# Fitting a nanobody to an anti-sigma factor antagonist

The surface this nanobody covers on the Shewanella anti-sigma factor antagonist is mostly helical, with a little strand and loop in between. Leucine, isoleucine and tyrosine side chains lie there among glutamines and glutamates.

Target sequence: MKMTQNKFSNPQTATTSLVIMPKAMMLANTATLRGAVLKLMNKGINRLVVDLHQVEFIDSSGLSVLISALKRAQQSQGEVVLLNPSNNVRALIELTQLHQIFPIYEDKEAAVEYVNEQARLAFAAEDAQLAH

Starting nanobody: QVQLVESGGGLVQAEGSLRLSCLVSGDYFRGPYQGWYRQAPGKQREFVARIYIFAGEEYADSVRGRFTISKDNSKKTLYLQMGSLQPEDTAVYYCRLPGSGGYWGQGTQVTVSS

Backbone model:
Amino acid sequence: MKMTQNKFSNPQTATTSLVIMPKAMMLANTATLRGAVLKLMNKGINRLVVDLHQVEFIDSSGLSVLISALKRAQQSQGEVVLLNPSNNVRALIELTQLHQIFPIYEDKEAAVEYVNEQARLAFAAEDAQLAH
Amino acid sequence: QVQLVESGGGLVQAEGSLRLSCLVSGDYFRGPYQGWYRQAPGKQREFVARIYIFAGEEYADSVRGRFTISKDNSKKTLYLQMGSLQPEDTAVYYCRLPGSGGYWGQGTQVTVSS
């Protein structure tokens, strides 16, 4: 699993990360994947772009990693979006109805723009509250 | 294709109440969260309230205790109940769903007179 610290050039997106998932997300490695994702989020990341382009094998345990990430992100007013699932992985996401709770992007720039706008909205609200 | 229809805005006296509605067409009502945002003249668009699938409701500090977000899944409608309105709440209010393209509707004007 490859996890990239926030590569966005905007300080309002400092709490975001791109996570590149490995070829397999299966029972054998799910605990390791979940732990790594949650450790990243415990360091202050609350917005994830989860890149699935390399994922060839995924089972219900692998899908549960995505749900764990979403639950954790929402506890910190964040979000999780999915990027570039293969046709097979996308079909499983749709069969399990997870496409209804995970936005799925085919274009990295669109996913990044969405996450950046959500971060800007959160940052602007904080600035307004700090002003006398 | 119409995906969001915001309504319920208008002119109201300070300390008054309004209820905003956002009717969502098609399959877009479901998602990890739905939210309300607003933009006052000359200001940046700001977060107002959000309802999450797993984490309940979140409010901006400026509206906490006065506004309540809710939804009716059977009617595919998101609501914002606004109470104790103040002139500072004057803005165009937008509902938003997560998804592609950073979609924003037309919004509904709320004007609070003193």

Every structure and outcome here comes from computation, and none from measurement. Residues are numbered sequentially along each chain, without an antibody numbering scheme. Each candidate is built from and compared with the reference, the best design so far.

## The CDR1 backbone and neighboring CDR2

Q: What do P32L in CDR1 and A55G in CDR2 do?

A: The pair is computed to be unfavorable. In the reference, P32 rests against target L70, I101 and P103, and A55 against target Q74. The candidate has no reliable pose. Leucine may crowd its site, or glycine may loosen CDR2.

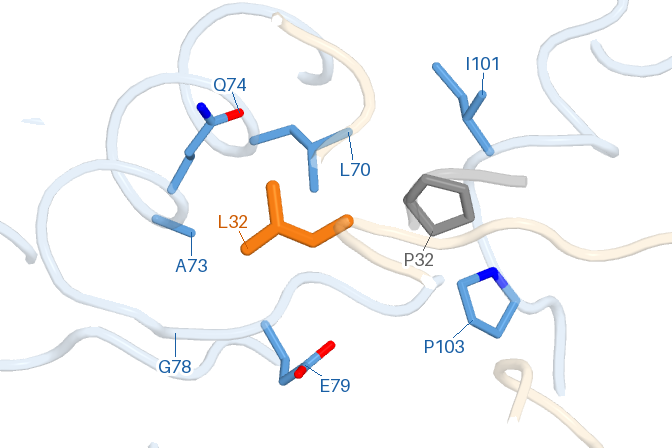
P32L is shown near target L70, Q74, I101 and P103, with the old side chain gray, the new one orange and target residues blue. These views use one predicted model apiece and draw its polar contacts as dashes; the text goes by what most predictions agree on, which may be fewer bonds.

Q: How does G31A in CDR1 fare alone?

A: It comes out as unfavorable. G31 makes a backbone-to-backbone hydrogen bond with target Q100, whereas the alanine version cannot be placed confidently. The loop may need glycine's small size or backbone freedom.

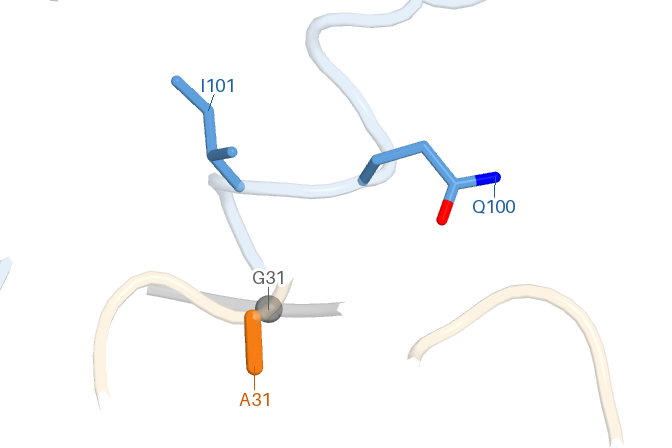
G31A appears beside target Q100 and I101.

Q: What about F54L with A55G, both in CDR2?

A: The computed effect is strongly unfavorable. F54 lies across target L70, K71 and Q74, with A55 alongside, and no dependable pose emerges without them. A broad ring plausibly covers this helix better than leucine, though glycine could also contribute.

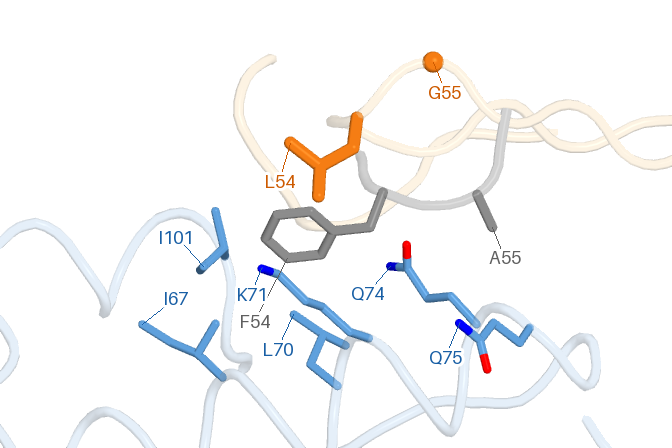
F54L and A55G are overlaid on the reference pose, near target L70, K71 and Q74.

Q: And P32A in CDR1 with I53L in CDR2?

A: This candidate is computed to be favorable and becomes the reference. A32 keeps the contact with target L70 and the backbone hydrogen bond to target Q74, and adds one to the backbone of target I101. Unlike proline, alanine has a backbone NH to donate. L53 still touches target I101 and gains a backbone bond to target Q74, while binder P98 leaves target Y114. The new bonds may explain the gain, but neither substitution is isolated.

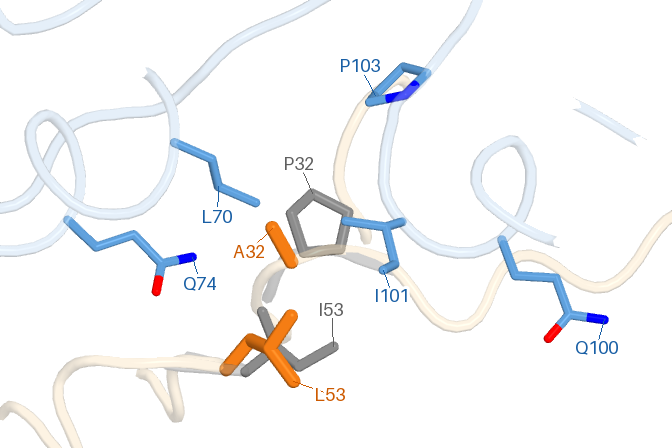
P32A and I53L are drawn with target L70, Q74 and I101.

Q: What follows from A32L in CDR1 plus Y52F in CDR2?

A: Together they are computed to be highly unfavorable. The reference has A32 bonded to the target backbone and Y52 against target Q74 and Q77. The candidate's placement is uncertain, so crowding by leucine is only a guess.

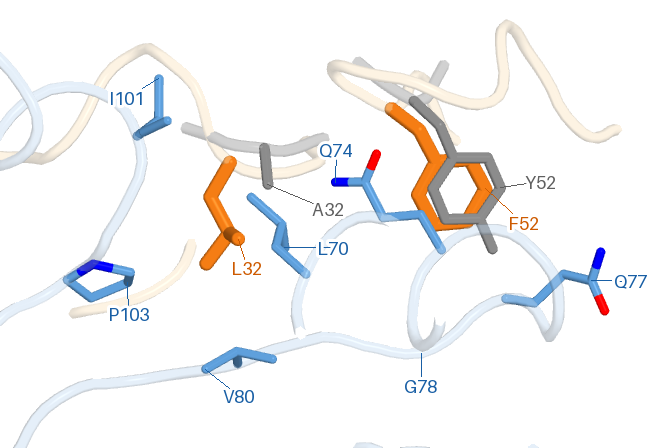
A32L and Y52F appear with target L70, Q74, Q77 and I101.

## CDR2 and the CDR3 flank

Q: How do L53H in CDR2 and R96L in CDR3 compare with the reference?

A: The prediction is unfavorable. H53 still meets target I101 but loses the backbone bond to target Q74. L96 only grazes target Q118, where arginine forms a salt bridge with target E117. Either loss could outweigh a new contact between binder F54 and target I101.

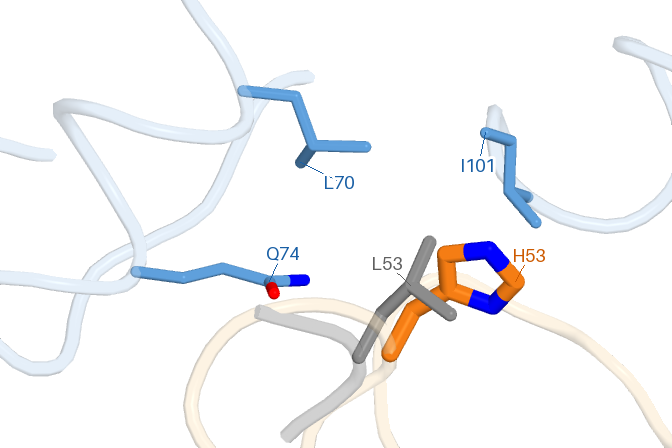
L53H is shown with target L70, Q74 and I101.

Q: What happens with L53S in CDR2 and G101Y in CDR3?

A: A large unfavorable change is computed. L53 leans on target I101, while binder G101 just skims target Y105, Y114 and E117. Serine offers less nonpolar surface and tyrosine needs more room, but without a trustworthy pose the cause stays open.

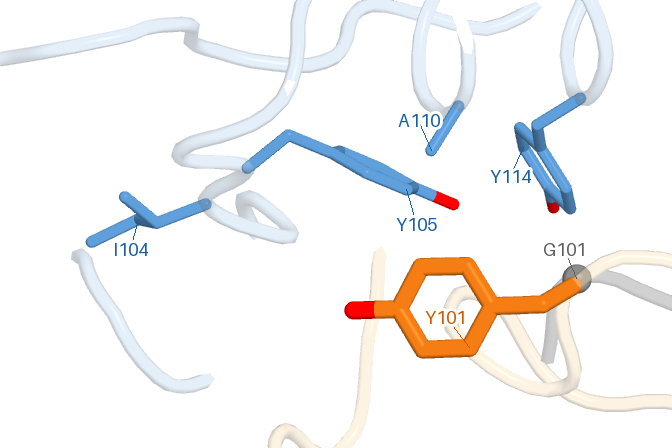
G101Y is drawn near target Y105, A110 and Y114.

Q: What does Y52F in CDR2 do by itself?

A: It is computed to be favorable and is carried forward. The ring still sits against target Q74 and Q77, so the hydroxyl looks dispensable. Binder A32 now touches target I101, binder R45 reaches target L121, and binder R50 hydrogen-bonds to the backbone of target Q77, although binder G31 loses its bond to target Q100. The gain may reflect a resettled interface. It also points to A32L as the problem in the earlier pairing.

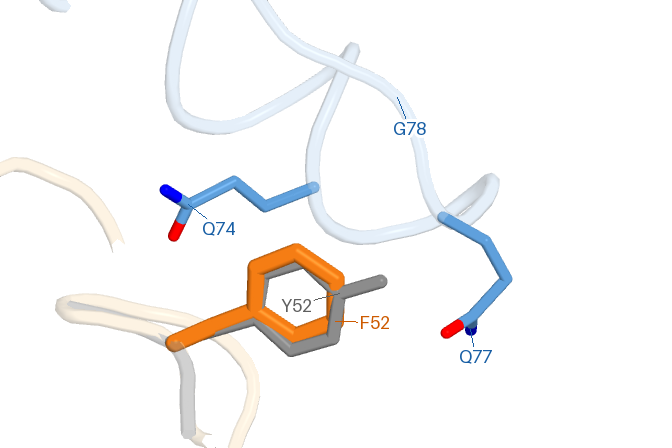
Y52F appears beside target Q74, Q77 and G78.

Q: Where do A55G and E58Q in CDR2 lead?

A: To a strongly unfavorable prediction. A55 touches target Q74 and E58 touches target Q77 in the reference. The candidate has no convincing pose, so its contacts cannot explain the drop.

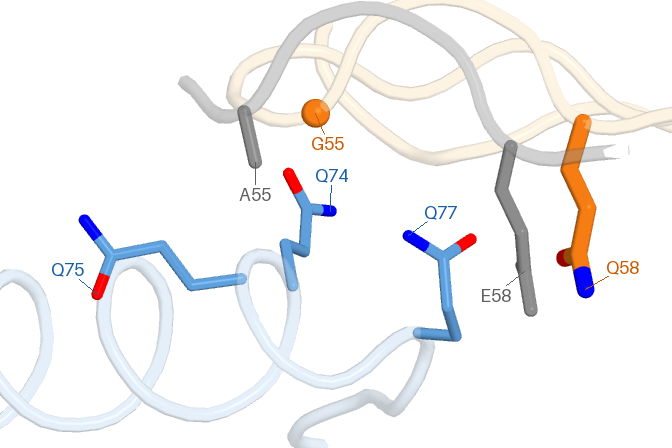
A55G and E58Q are shown with target Q74, Q75 and Q77.

## Aromatic side chains and their neighbors

Q: What is the effect of Y33H in CDR1 with A55S in CDR2?

A: The pair is computed to be very unfavorable. Y33 hydrogen-bonds to target Y114 and Q118, whereas the shorter histidine bonds to target E79. S55 adds bonds to the backbone of target Q74 and Q75, but binder A32 loses its packing against target L70 and I101 and its bond to target Q74. The new polar contacts apparently cannot offset a disturbed CDR1.

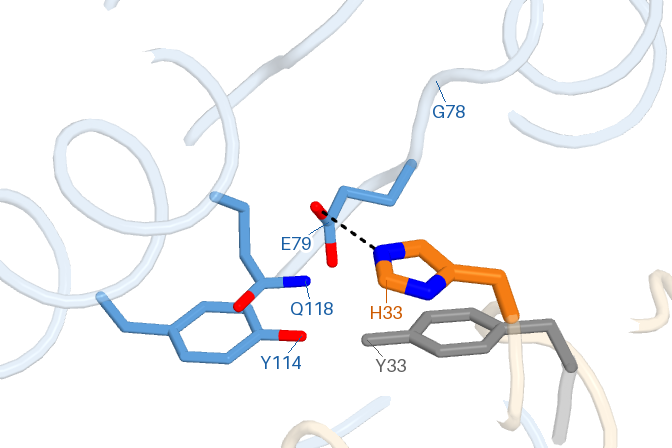
Y33H is drawn with target E79, Y114 and Q118.

Q: How about F54V and E58Y in CDR2?

A: Computation finds them strongly unfavorable. F54 covers the helix around target L70, and E58 meets target Q77. No reliable pose is found for the candidate. Short, branched valine may cover the helix poorly, though tyrosine's role is unresolved.

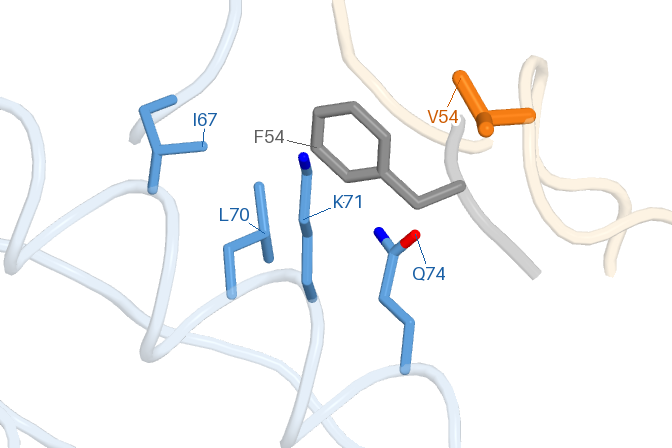
F54V is overlaid on the reference pose beside target I67, L70, K71 and Q74.

Q: What comes of Y28T in CDR1 and G101I in CDR3?

A: The computed result is about neutral, and the reference stays. T28 gives up tyrosine's faint contact with target H99. The binder's new I101 nestles against target E113 and Y114, where glycine has only glancing contact, and binder G31 regains its bond to target Q100. Extra contacts do not guarantee a gain.

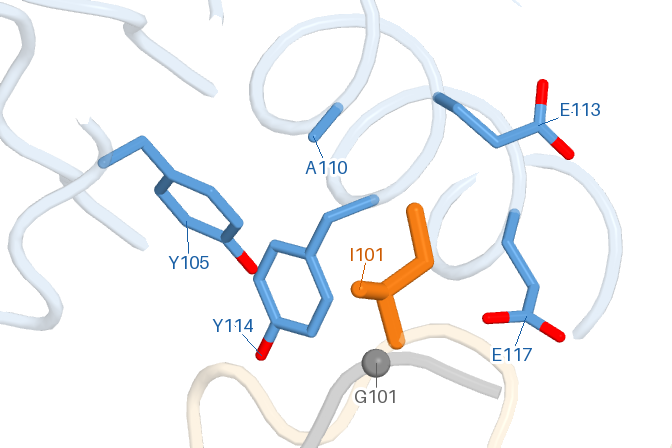
G101I appears with target Y105, E113, Y114 and E117.

Q: How do R30N and Y33W in CDR1 fare?

A: They are computed to be favorable, and both join the reference. Binder position 30 only brushes target Q100 and I101 either way. W33 hydrogen-bonds to target E79 and Y114 and lies against Q118, whereas tyrosine lies against E79 and bonds to the other two. Binder F54 trades packing on target Q74 for I67, and binder R50 is no longer near the like charge of target R47. Tryptophan's broad ring and polar NH plausibly suit this site, though R30N may share the credit.

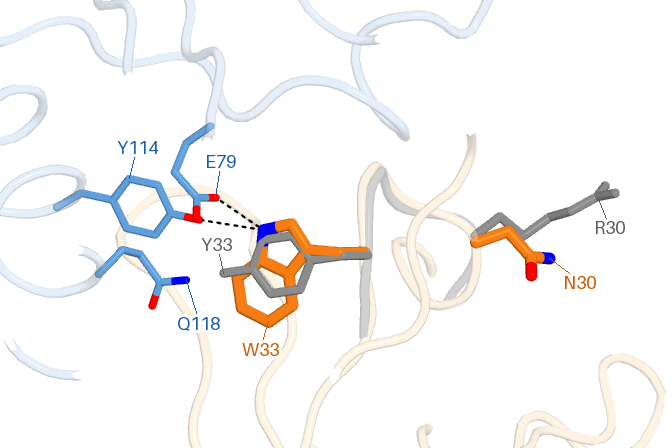
Y33W and R30N are shown with target E79, Y114 and Q118.

## Across the three loops

Q: What do A32V in CDR1 and G102L in CDR3 bring?

A: The outcome is computed to be sharply unfavorable. A32 fits against target L70 and I101, while binder G102 has no consistent partner. The candidate cannot be positioned with confidence. Valine may be too bulky, or leucine may reshape CDR3.

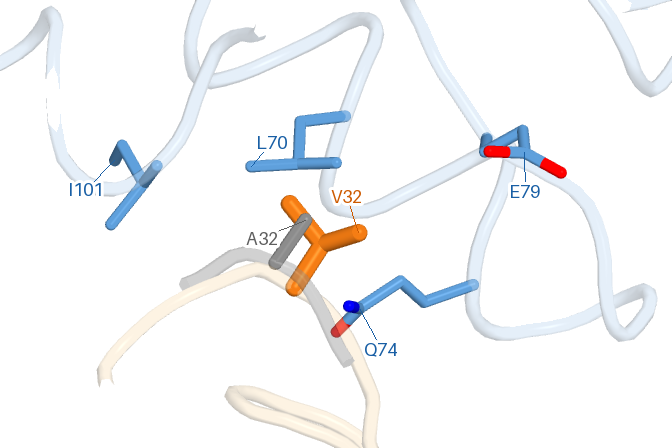
A32V is drawn among target L70, Q74, E79 and I101.

Q: What if W33Y in CDR1 accompanies E58Q in CDR2?

A: That combination is predicted to be unfavorable. Y33 scarcely reaches target E79 and Y114, both hydrogen-bond partners of tryptophan, and binder A32 loses its packing against target I101. Q58 gains a bond to target Q77. This fits a preference for tryptophan without isolating it.

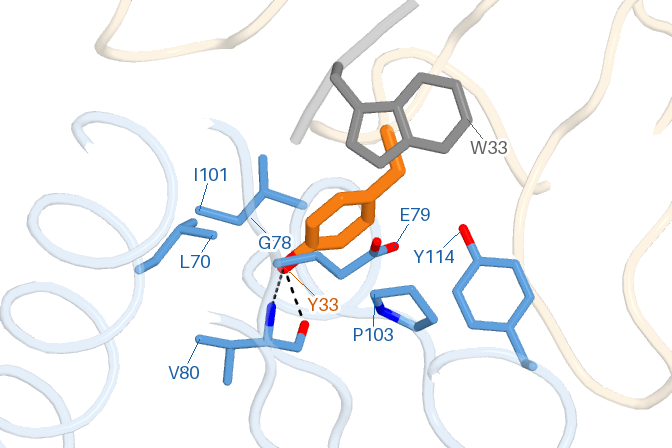
W33Y appears with target E79, P103 and Y114.

Q: And D27P in CDR1 with F54L in CDR2?

A: These are computed to be strongly unfavorable. P27 keeps little of aspartate's contact with target Q100. L54 touches target L70, K71 and Q74 but misses I67. Binder R45 and F47 also lose their contacts with target L121, suggesting a wider shift that some new CDR1 contacts do not repay.

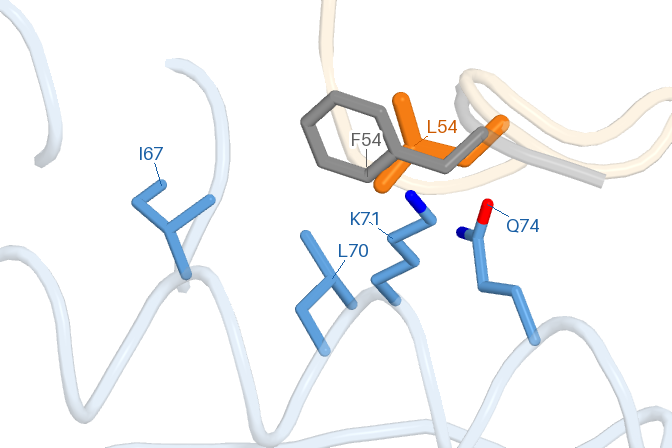
F54L is shown beside target I67, L70, K71 and Q74.

Q: How does A32N in CDR1 do with P98F in CDR3?

A: The prediction is highly unfavorable. In the reference, A32 sits against target L70 and I101, and P98 against target P103. Both replacements are larger and asparagine is polar, which may spoil the fit, but there is no firm pose to confirm it.

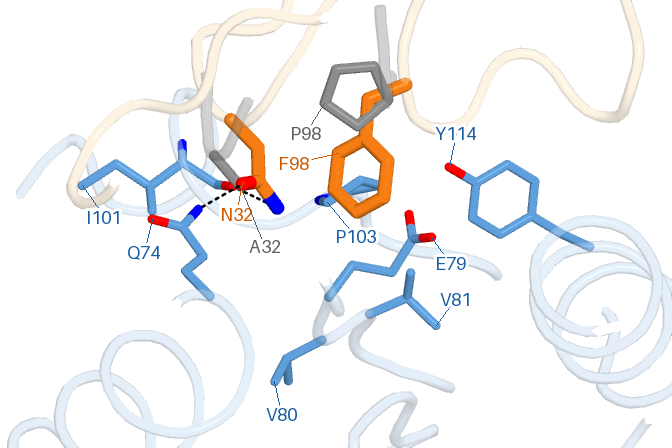
A32N and P98F are drawn with target Q74, I101, P103 and Y114.

## The whole interface

The best design carries R30N, P32A, Y33W, Y52F and I53L, and is computed to be far more favorable than the start, with a confidently predicted interface.

Final nanobody: QVQLVESGGGLVQAEGSLRLSCLVSGDYFNGAWQGWYRQAPGKQREFVARIFLFAGEEYADSVRGRFTISKDNSKKTLYLQMGSLQPEDTAVYYCRLPGSGGYWGQGTQVTVSS

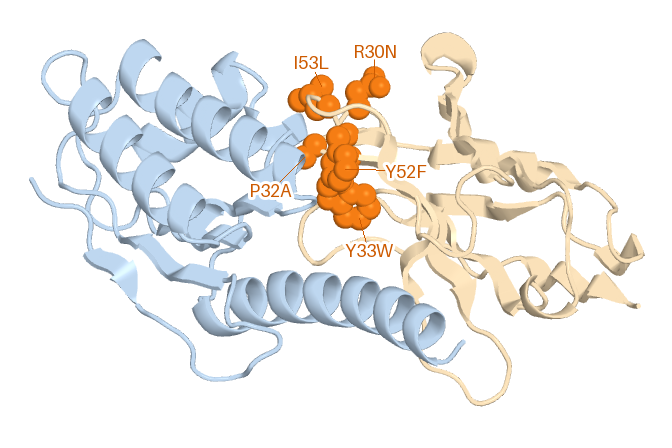
The final complex shows the target in pale blue and the binder in pale orange, with side chains that differ from the start as orange spheres.

In CDR1, the predictions favor glycine at 31, a small alanine at 32 whose backbone can bond to target Q74 and I101, and tryptophan at 33 facing target E79 and Y114. In CDR2, they favor nonpolar F52, L53, F54 and A55 around target Q74. Binder R50 and R96 supply salt bridges to target E79 and E117, while framework Y37, R45 and W104 surround target L121.

The predictions argue against enlarging binder positions 31 or 32, putting polar residues at 53, shrinking the rings at 33 or 54, and replacing A55, E58 or R96. Only G31A and Y52F are tested alone, so the other preferences are inferred from paired substitutions.